The target is a DUF551 domain-containing protein, with the sequence: MNKFLANASAEVLELLDEVADEMVSLFSLSEAEAVARINAQWPEQKFLEDSDIVLHEDAYYWALFIYYDGEVPDWAPSADRSSWVPAPKPEAGTEYWTLG

The starting design is a 94-residue minibinder, with the sequence: MRVELKARKDGRLLVRIDGEEVVSAYLPEGVPLLFSRRRDDDTRLTIKALYKDGKVTFEVSRQESGYEPKEAPPVDVELPEGVEYVEAVIEVPQ

Backbone model:
């Protein structure tokens, strides 16, 4: 079973690994949950083109974007995120939990 | 800010911003797409798109870090079976 569900180039898969690592570090998630959140963000997605927008942001920004369901009012590393609302954890037992 | 959007029948969404920066994404039927594109140090453009029932809806907003977003009105365009692509031009508030 592939770790990430998106149909993606090697470059994008490497980026998604970096996003998962950032999410683990920033939000104290398990790798399994970080991967599930990435999989839930872009269901049925194809990231096969050099022009794909996913390649035009770094892993830090995507980690924020995914964890907060696209609500990122301040992307400074020093931003106070205590009032931000995380996206709900993907439902247990769904296909998003590729690492368990 | 002037955002040009081209949604192709094959599912490809192309985006041009202020006449430059061609980026793309895949827009599967029935699945909402939400993404963001950095414009400069403190400004991002957020695009929400949905292709469903032969129609593409676009919602575009401009976000400065630490400020409330500026939203353009939503735009609907028809993409019926016989049409290869549709285009929209959205002016996003300063």
């Amino acid at each position: 079973m592939n770790k990430f569900l998106a149909n993606a180039s090697a470059e994008v898969l490497e980026l998604l690994d970096e996003v998962a690592d950032e999410m683990v570090s920033l939000f104290s998630l398990s790798e399994a949950e970080a991967v599930a959140r990435i999989n839930a963000q872009w269901p049925e997605q194809k990231f096969l083109e050099d022009s794909d927008i996913v390649l035009h942001e770094d892993a830090y920004y995507w980690a924020l974007f995914i964890y907060y369901d696209g609500e990122v009012p301040d992307w400074a590393p020093s931003a106070d995120r205590s009032s931000w609302v995380p996206a709900p954890k993907p439902e247990a037992g769904t296909e998003y939990w590729t690492l368990g | 800010m002037r955002v040009e959007l081209k949604a192709r029948k094959d599912g490809r969404l192309l985006v041009r911003i202020d006449g430059e920066e061609v980026v793309s994404a895949y827009l599967p039927e029935g699945v909402p797409l939400l993404f963001s594109r950095r414009r400069d140090d403190d400004t991002r453009l957020t695009i929400k798109a949905l292709y469903k029932d032969g129609k593409v809806t676009f919602e575009v907003s401009r976000q400065e870090s630490g400020y409330e977003p500026k939203e353009a009105p939503p735009v609907d365009v028809e993409l019926p079976e016989g049409v290869e692509y549709v285009e929209a031009v959205i002016e996003v508030p300063q």

The site combines helical target residues, including I53, H56, Y61, W62 and F65, with loops that carry W75 and several acidic side chains. In the starting design, strand 3 of the binder pairs through S24 with the backbone of target S51 and I53, while strand 4 runs across target I53, H56, Y61 and F65. Binder R44 forms a salt bridge with target E57, and binder Q63, S65 and G66 meet the target loop from P73 to W75. All structures and effects here are computed, each effect being judged from the predicted interface without any laboratory measurement. Edits always name binder residues, and each variant is built from and compared with the working design, the best one up to that point.

R37Y, on strand 4, is predicted to improve binding greatly. Both arginine and tyrosine lie against target I53 and H56, so the gain may come from a better fit of the rigid aromatic ring to the same hydrophobic side chain and imidazole. Next door, binder S36 gains a hydrogen bond to target E57 and contact with target W62. This variant becomes the working design.

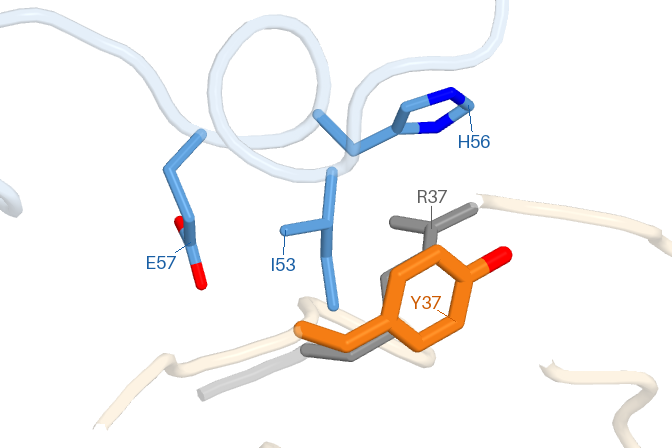
R37Y beside target I53, H56 and E57, with the old side chain in gray, the new one in orange and target residues in blue. Here and below, any dashes link polar atoms that lie close in one sampled model; the text goes by what most predictions agree on, which may be fewer bonds.

At the same position, Y37H is predicted to impair binding. Histidine still rests on target I53 but loses target H56, suggesting that the smaller, more polar ring covers this patch less well. Y37 is retained.

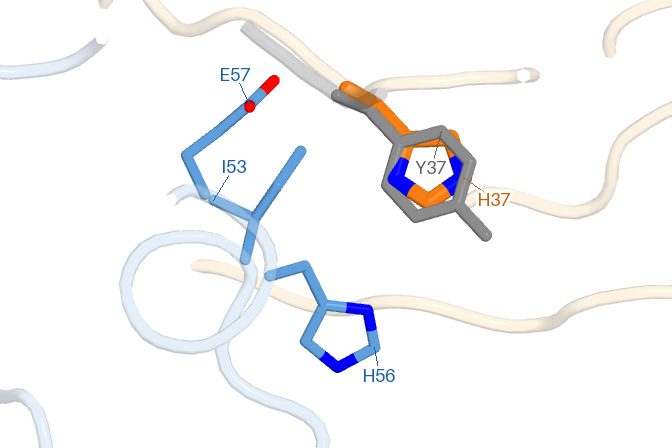
Y37H with target I53, H56 and E57.

The strand 3 edit S24A is predicted to impair binding. Backbone pairing with target S51 and I53 survives, but alanine cannot make the side-chain hydrogen bond to target S51. The hydroxyl probably reinforces the pairing, and the working design keeps its serine.

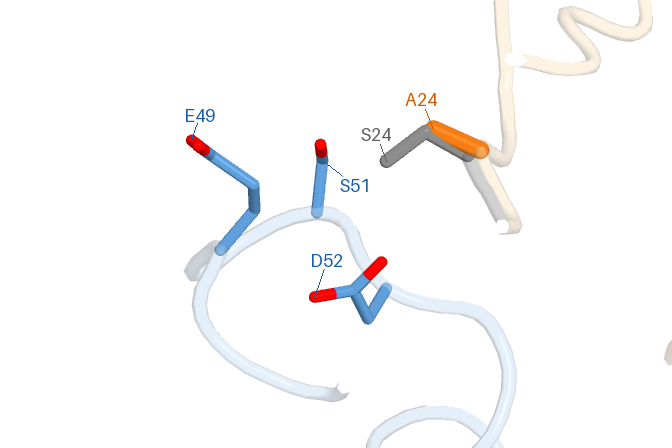
S24A near target E49, S51 and D52.

Together, L34M + S36F + R38W are predicted to impair binding severely. On strand 4, binder M34 keeps target F65 and adds G70. Binder F36 touches target F65 and V72, giving up serine's hydrogen bonds to target E57 and Y61 and its packing against Y61 and W62. Binder W38 lies against target Y61 and W75, and bonds to E57 through its side chain instead of its backbone. Binder F35 also loses target W42 and F47, and binder Y37 loses target I53. The added bulk may unseat the strand, although no single edit can be blamed, and none is kept.

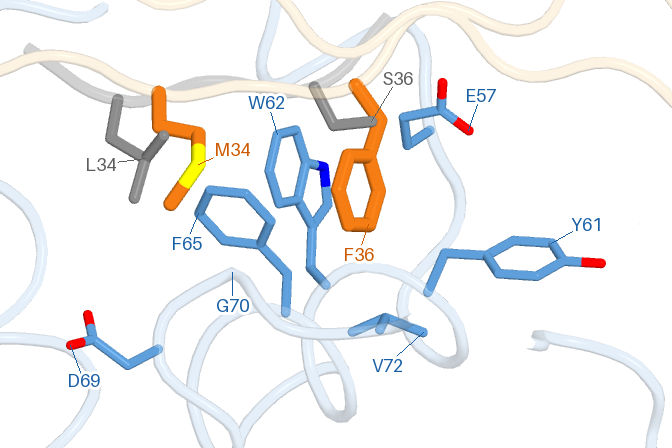
S36F and L34M among target E57, Y61, W62, F65, G70 and V72.

With E64S, on strand 6, predicted binding is essentially unchanged. Either side chain only grazes target P73 and W75, so the glutamate appears to contribute little. The working design stays as it is.

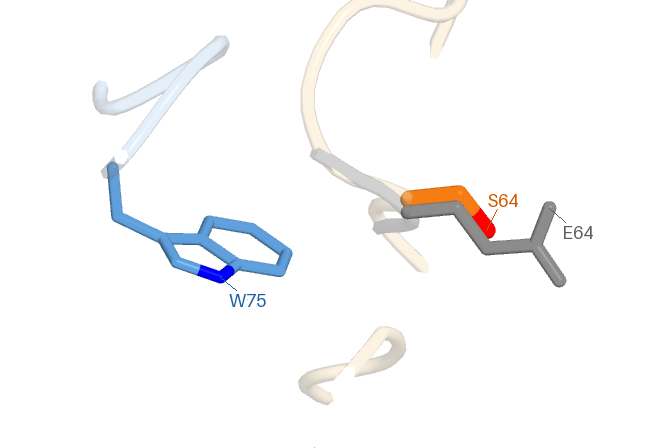
E64S beside target W75.

Y37S is predicted to impair binding and is set aside. Like histidine, serine keeps target I53 and loses H56. Since arginine reaches both and still ranks well below tyrosine, the position seems to reward the shape and character of the side chain as well as its reach.

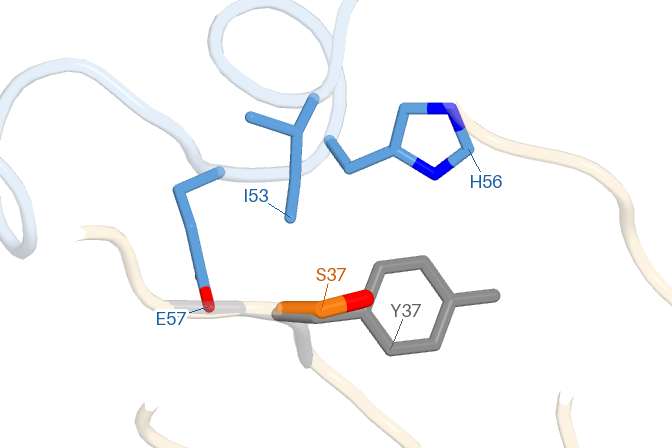
Y37S with target I53, H56 and E57.

The loop edit E21S is predicted to leave binding about the same. Neither residue makes a persistent contact with the target, which fits the lack of effect. The edit is not carried forward.

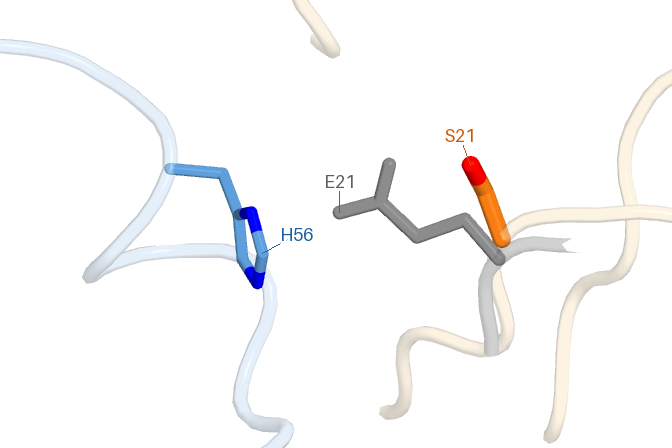
E21S shown with target H56.

A25G + L34I + R44A is predicted to impair binding greatly. The variant cannot be placed reliably on the target, so only the earlier contacts can be interpreted. In the working design, A25 brushes target D52 and I53, and L34 rests on target F65. Binder R44, on strand 5, pairs with target E57 while lying against Y61 and W75. Losing that arginine is a plausible cause, but a more flexible strand at glycine or the branching of isoleucine could contribute. All three edits are dropped.

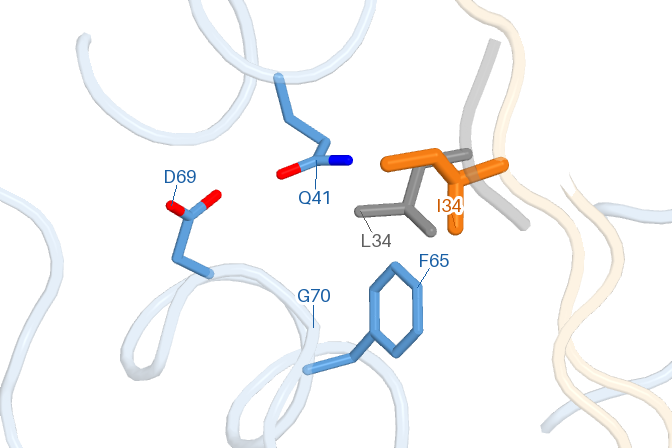
L34I, with the variant laid onto the earlier design's pose, near target Q41, F65, D69 and G70.

The combination D42L + I47V + S65D is predicted to impair binding sharply and is not retained. In its loop, binder D65 still touches target W75 but lacks serine's hydrogen bonds to target D74 and the W75 backbone. A carboxylate close to target D74 may also be repelled. Binder positions 42 and 47 lose marginal contacts with target W75 and I53, respectively. Elsewhere, binder R38 gains a salt bridge to target E57, while binder S36 loses its bond to that residue and binder F35 parts from target W42 and F47. The effects of the three edits cannot be separated.

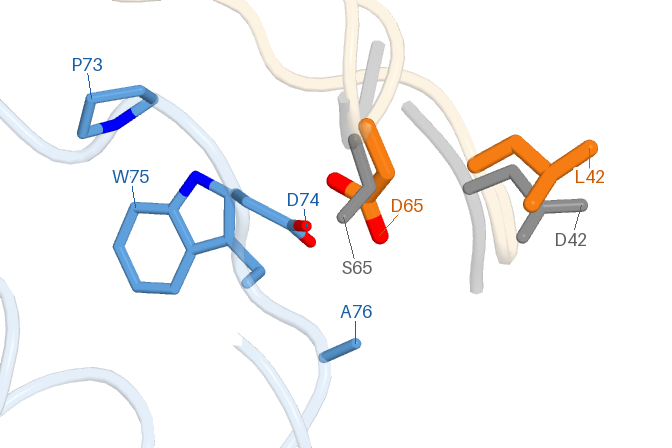
S65D and D42L beside target P73, D74, W75 and A76.

For V23Y + Q63R, little change in binding is predicted. Binder Y23 covers target I53 and H56, as valine does. Binder R63 stays against target P73 and W75 but trades a hydrogen bond to the P73 backbone for a salt bridge with target E71, and binder S36 loses its bond to target Y61. These changes may offset one another, so a new salt bridge need not mean a better design. Neither edit is adopted.

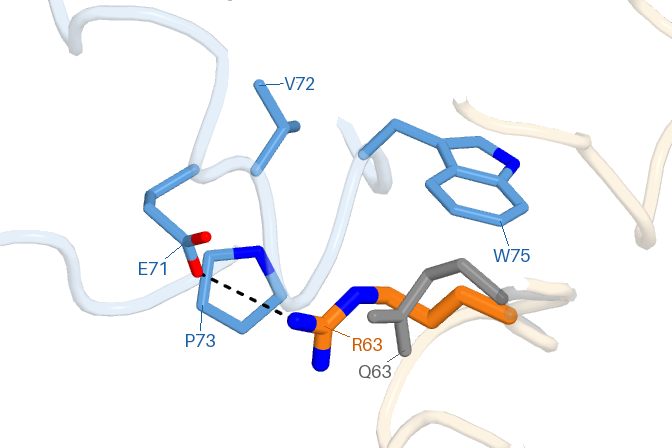
Q63R with target E71, V72, P73 and W75.

A25Y + S36V is predicted to impair binding greatly. Binder Y25 reaches target K46, L48, E49 and D52 and bonds to the E49 backbone, a much broader footprint than that of alanine. Binder V36 preserves packing against target Y61, W62 and F65 but cannot hydrogen-bond to E57 or Y61. The backbone bond from binder R38 to target E57 gives way to simple packing, and binder Q63 no longer packs against target P73. Either larger side chain might shift the strands out of position. The pair is discarded.

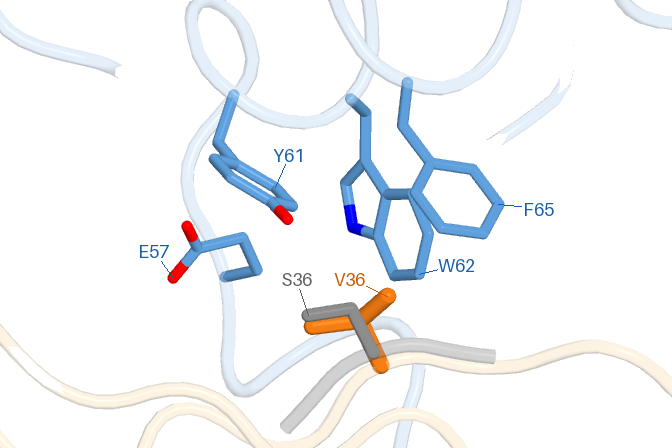
S36V among target E57, Y61, W62 and F65.

The variant A25L + F35Y + Y37W is predicted to impair binding. Binder L25 settles against target I53 and binder P28 gains target E44, but binder Y35 loses target F47 and binder W37 loses target H56. The loss of H56 echoes the histidine and serine variants at position 37, although tryptophan's own effect is not isolated. The working design is unchanged.

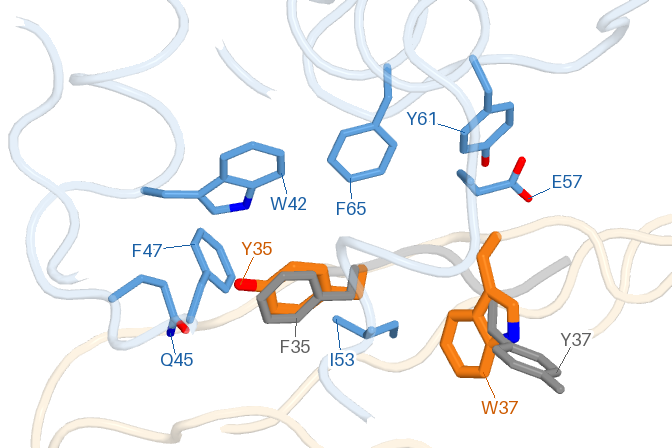
F35Y and Y37W near target W42, F47, I53, E57 and Y61.

On strand 4, L34K + F35E is predicted to improve binding. Binder K34 maintains contact with target F65 and adds a salt bridge to target D69, a hydrogen bond to the D69 backbone, and a bond from its own backbone to target Q41. Lysine plausibly suits this spot because its hydrocarbon stem can lie on a ring while its amine meets an acid. Binder E35 gives up target F47 but stays against W42 and I53 and hydrogen-bonds to W42. Binder S24 gains a bond to target D52, binder T46 meets target F65, and binder S36 packs against target E57 while losing its bond to Y61. Both edits enter the working design, with their separate contributions unresolved.

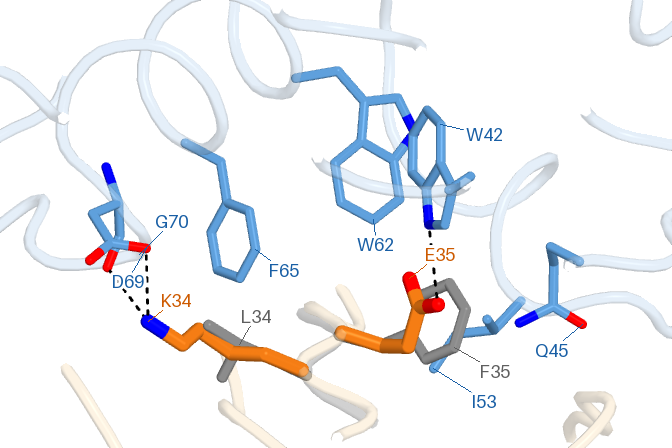
F35E and L34K with target W42, I53, W62, F65 and D69.

V23I + A25V + S36T is predicted to impair binding. Each edit slightly enlarges a strand residue. Binder V25 gains firmer contact with target I53, but binder I23 loses target H56, and binder T36 loses target E57 despite retaining a hydroxyl. Target E57 also loses its backbone bond from binder R38 and its packing with binder R44, while the bond from binder S24 to target D52 disappears. There may be little room for extra bulk along these strands, and the edits are left out.

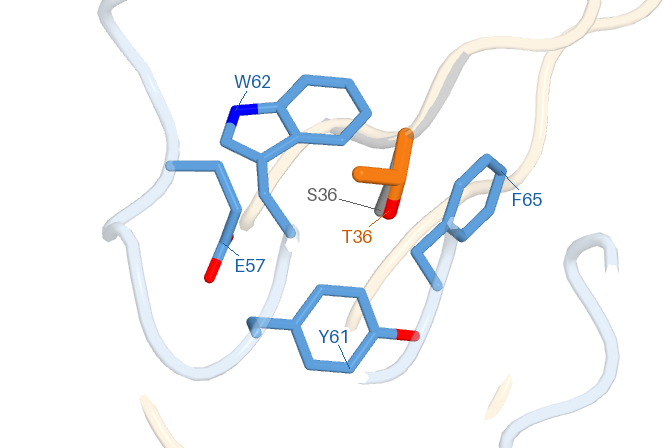
S36T among target E57, Y61, W62 and F65.

In combination, S36A + S65P is predicted to impair binding severely. Binder A36 remains against target Y61, W62 and F65 but loses E57. Binder P65 touches target D74 and W75 without serine's hydrogen bonds, as expected of a residue with neither a hydroxyl nor a backbone NH. Target W75 also exchanges a bond to the backbone of binder D41 for one to binder D42. Disruption of this loop contact is a reasonable explanation, though the pair does not isolate it. Neither edit is taken forward from this variant.

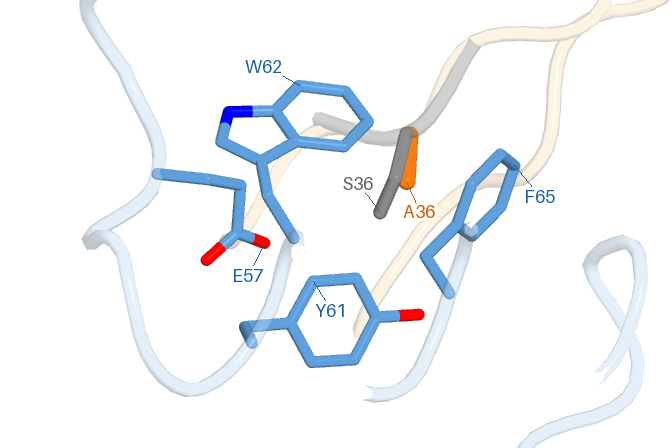
S36A beside target E57, Y61, W62 and F65.

The single edit K34A is predicted to impair binding. The backbone bond to target Q41 persists, but the contacts with target F65 and D69 vanish, and binder E35 no longer packs against target W42. A new backbone bond between binder R38 and target H56 apparently does not compensate. The lysine side chain therefore matters in this background, and it is kept.

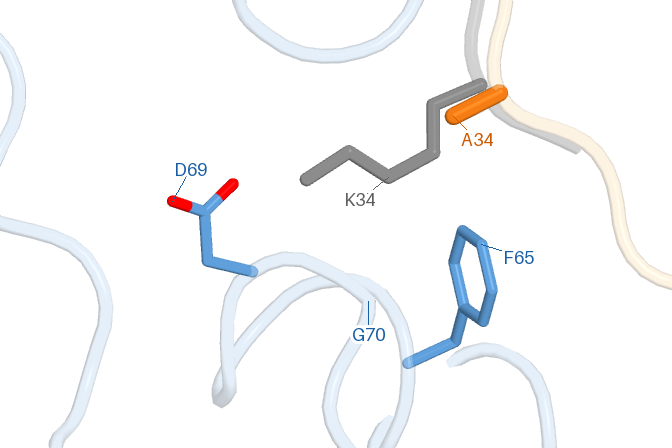
K34A near target F65, D69 and G70.

S24T + S36A + R39V is predicted to improve binding and becomes the working design. Binder T24 preserves the backbone pairing and the side-chain bond to target S51, though not the bond to D52. Binder A36 sits against target Y61, W62 and F65 and releases E57, while position 39 has no lasting target contact as either arginine or valine. Binder E35 gains target W62, and binder R38 gains backbone pairing with target H56 and packing against E57. Binder R12 loses its salt bridge to target D52, and binder R44 its packing against target E57. This mixed exchange does not clearly explain the gain, but threonine and valine both favor strands and may steady the binder. The tolerance of A36 here also points toward proline as the main liability in S36A + S65P.

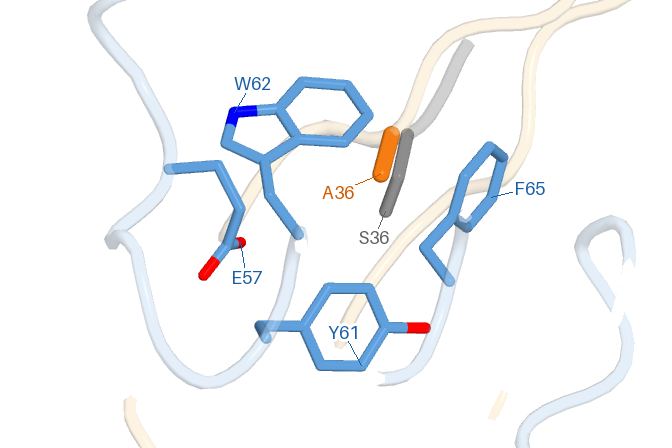
S36A with target E57, Y61, W62 and F65.

K34Q + D42L + R44E is predicted to impair binding greatly, and no dependable model of the complex emerges. Glutamine removes the charge that pairs with target D69. Glutamate puts a negative charge where binder R44 bridges target E57 and D58 and lies against Y61 and W75. Binder D42 only skims target W75, so lost charge complementarity is the likelier cause, although the edits are not tested separately. None is kept.

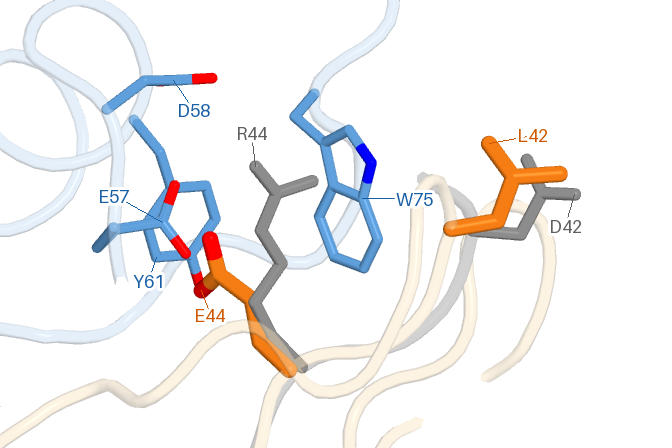
R44E and D42L, with the variant laid onto the earlier design's pose, near target E57, D58, Y61 and W75.

The best design overall carries S24T + L34K + F35E + S36A + R37Y + R39V and is predicted to bind far better than the start, with a confidently modelled interface. Its sequence is: MRVELKARKDGRLLVRIDGEEVVTAYLPEGVPLKEAYRVDDDTRLTIKALYKDGKVTFEVSRQESGYEPKEAPPVDVELPEGVEYVEAVIEVPQ

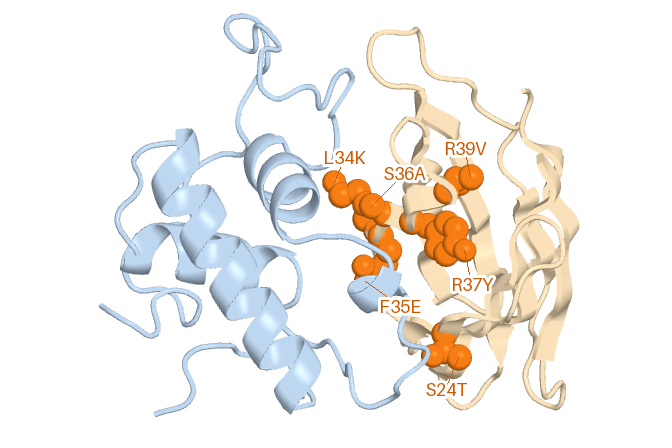
The whole final complex, with the target in pale blue, the binder in pale orange and side chains that differ from the start as orange spheres.

Against this target, the predictions favor a binder that lays its strands close to the surface and answers acidic residues with long, positively charged side chains. Single edits give the firmest support: tyrosine at binder position 37 over target I53 and H56, a small hydroxyl-bearing residue at 24 for target S51, and lysine at 34 across target F65 to D69. Combined edits suggest keeping arginine at binder position 44 for target E57 and D58, serine at 65 for target D74 and W75, glutamate at 35 beside target W42, and alanine or serine at 36 against target Y61, W62 and F65.

The predictions disfavor histidine or serine at binder position 37 and alanine at 24 or 34. With less certainty about individual causes, they also disfavor enlarging position 36 beyond serine, replacing alanine at 25, removing or reversing the charge at 44, and placing aspartate or proline at 65. The edits tried at binder positions 21, 23 with 63, and 64 make little difference to predicted binding.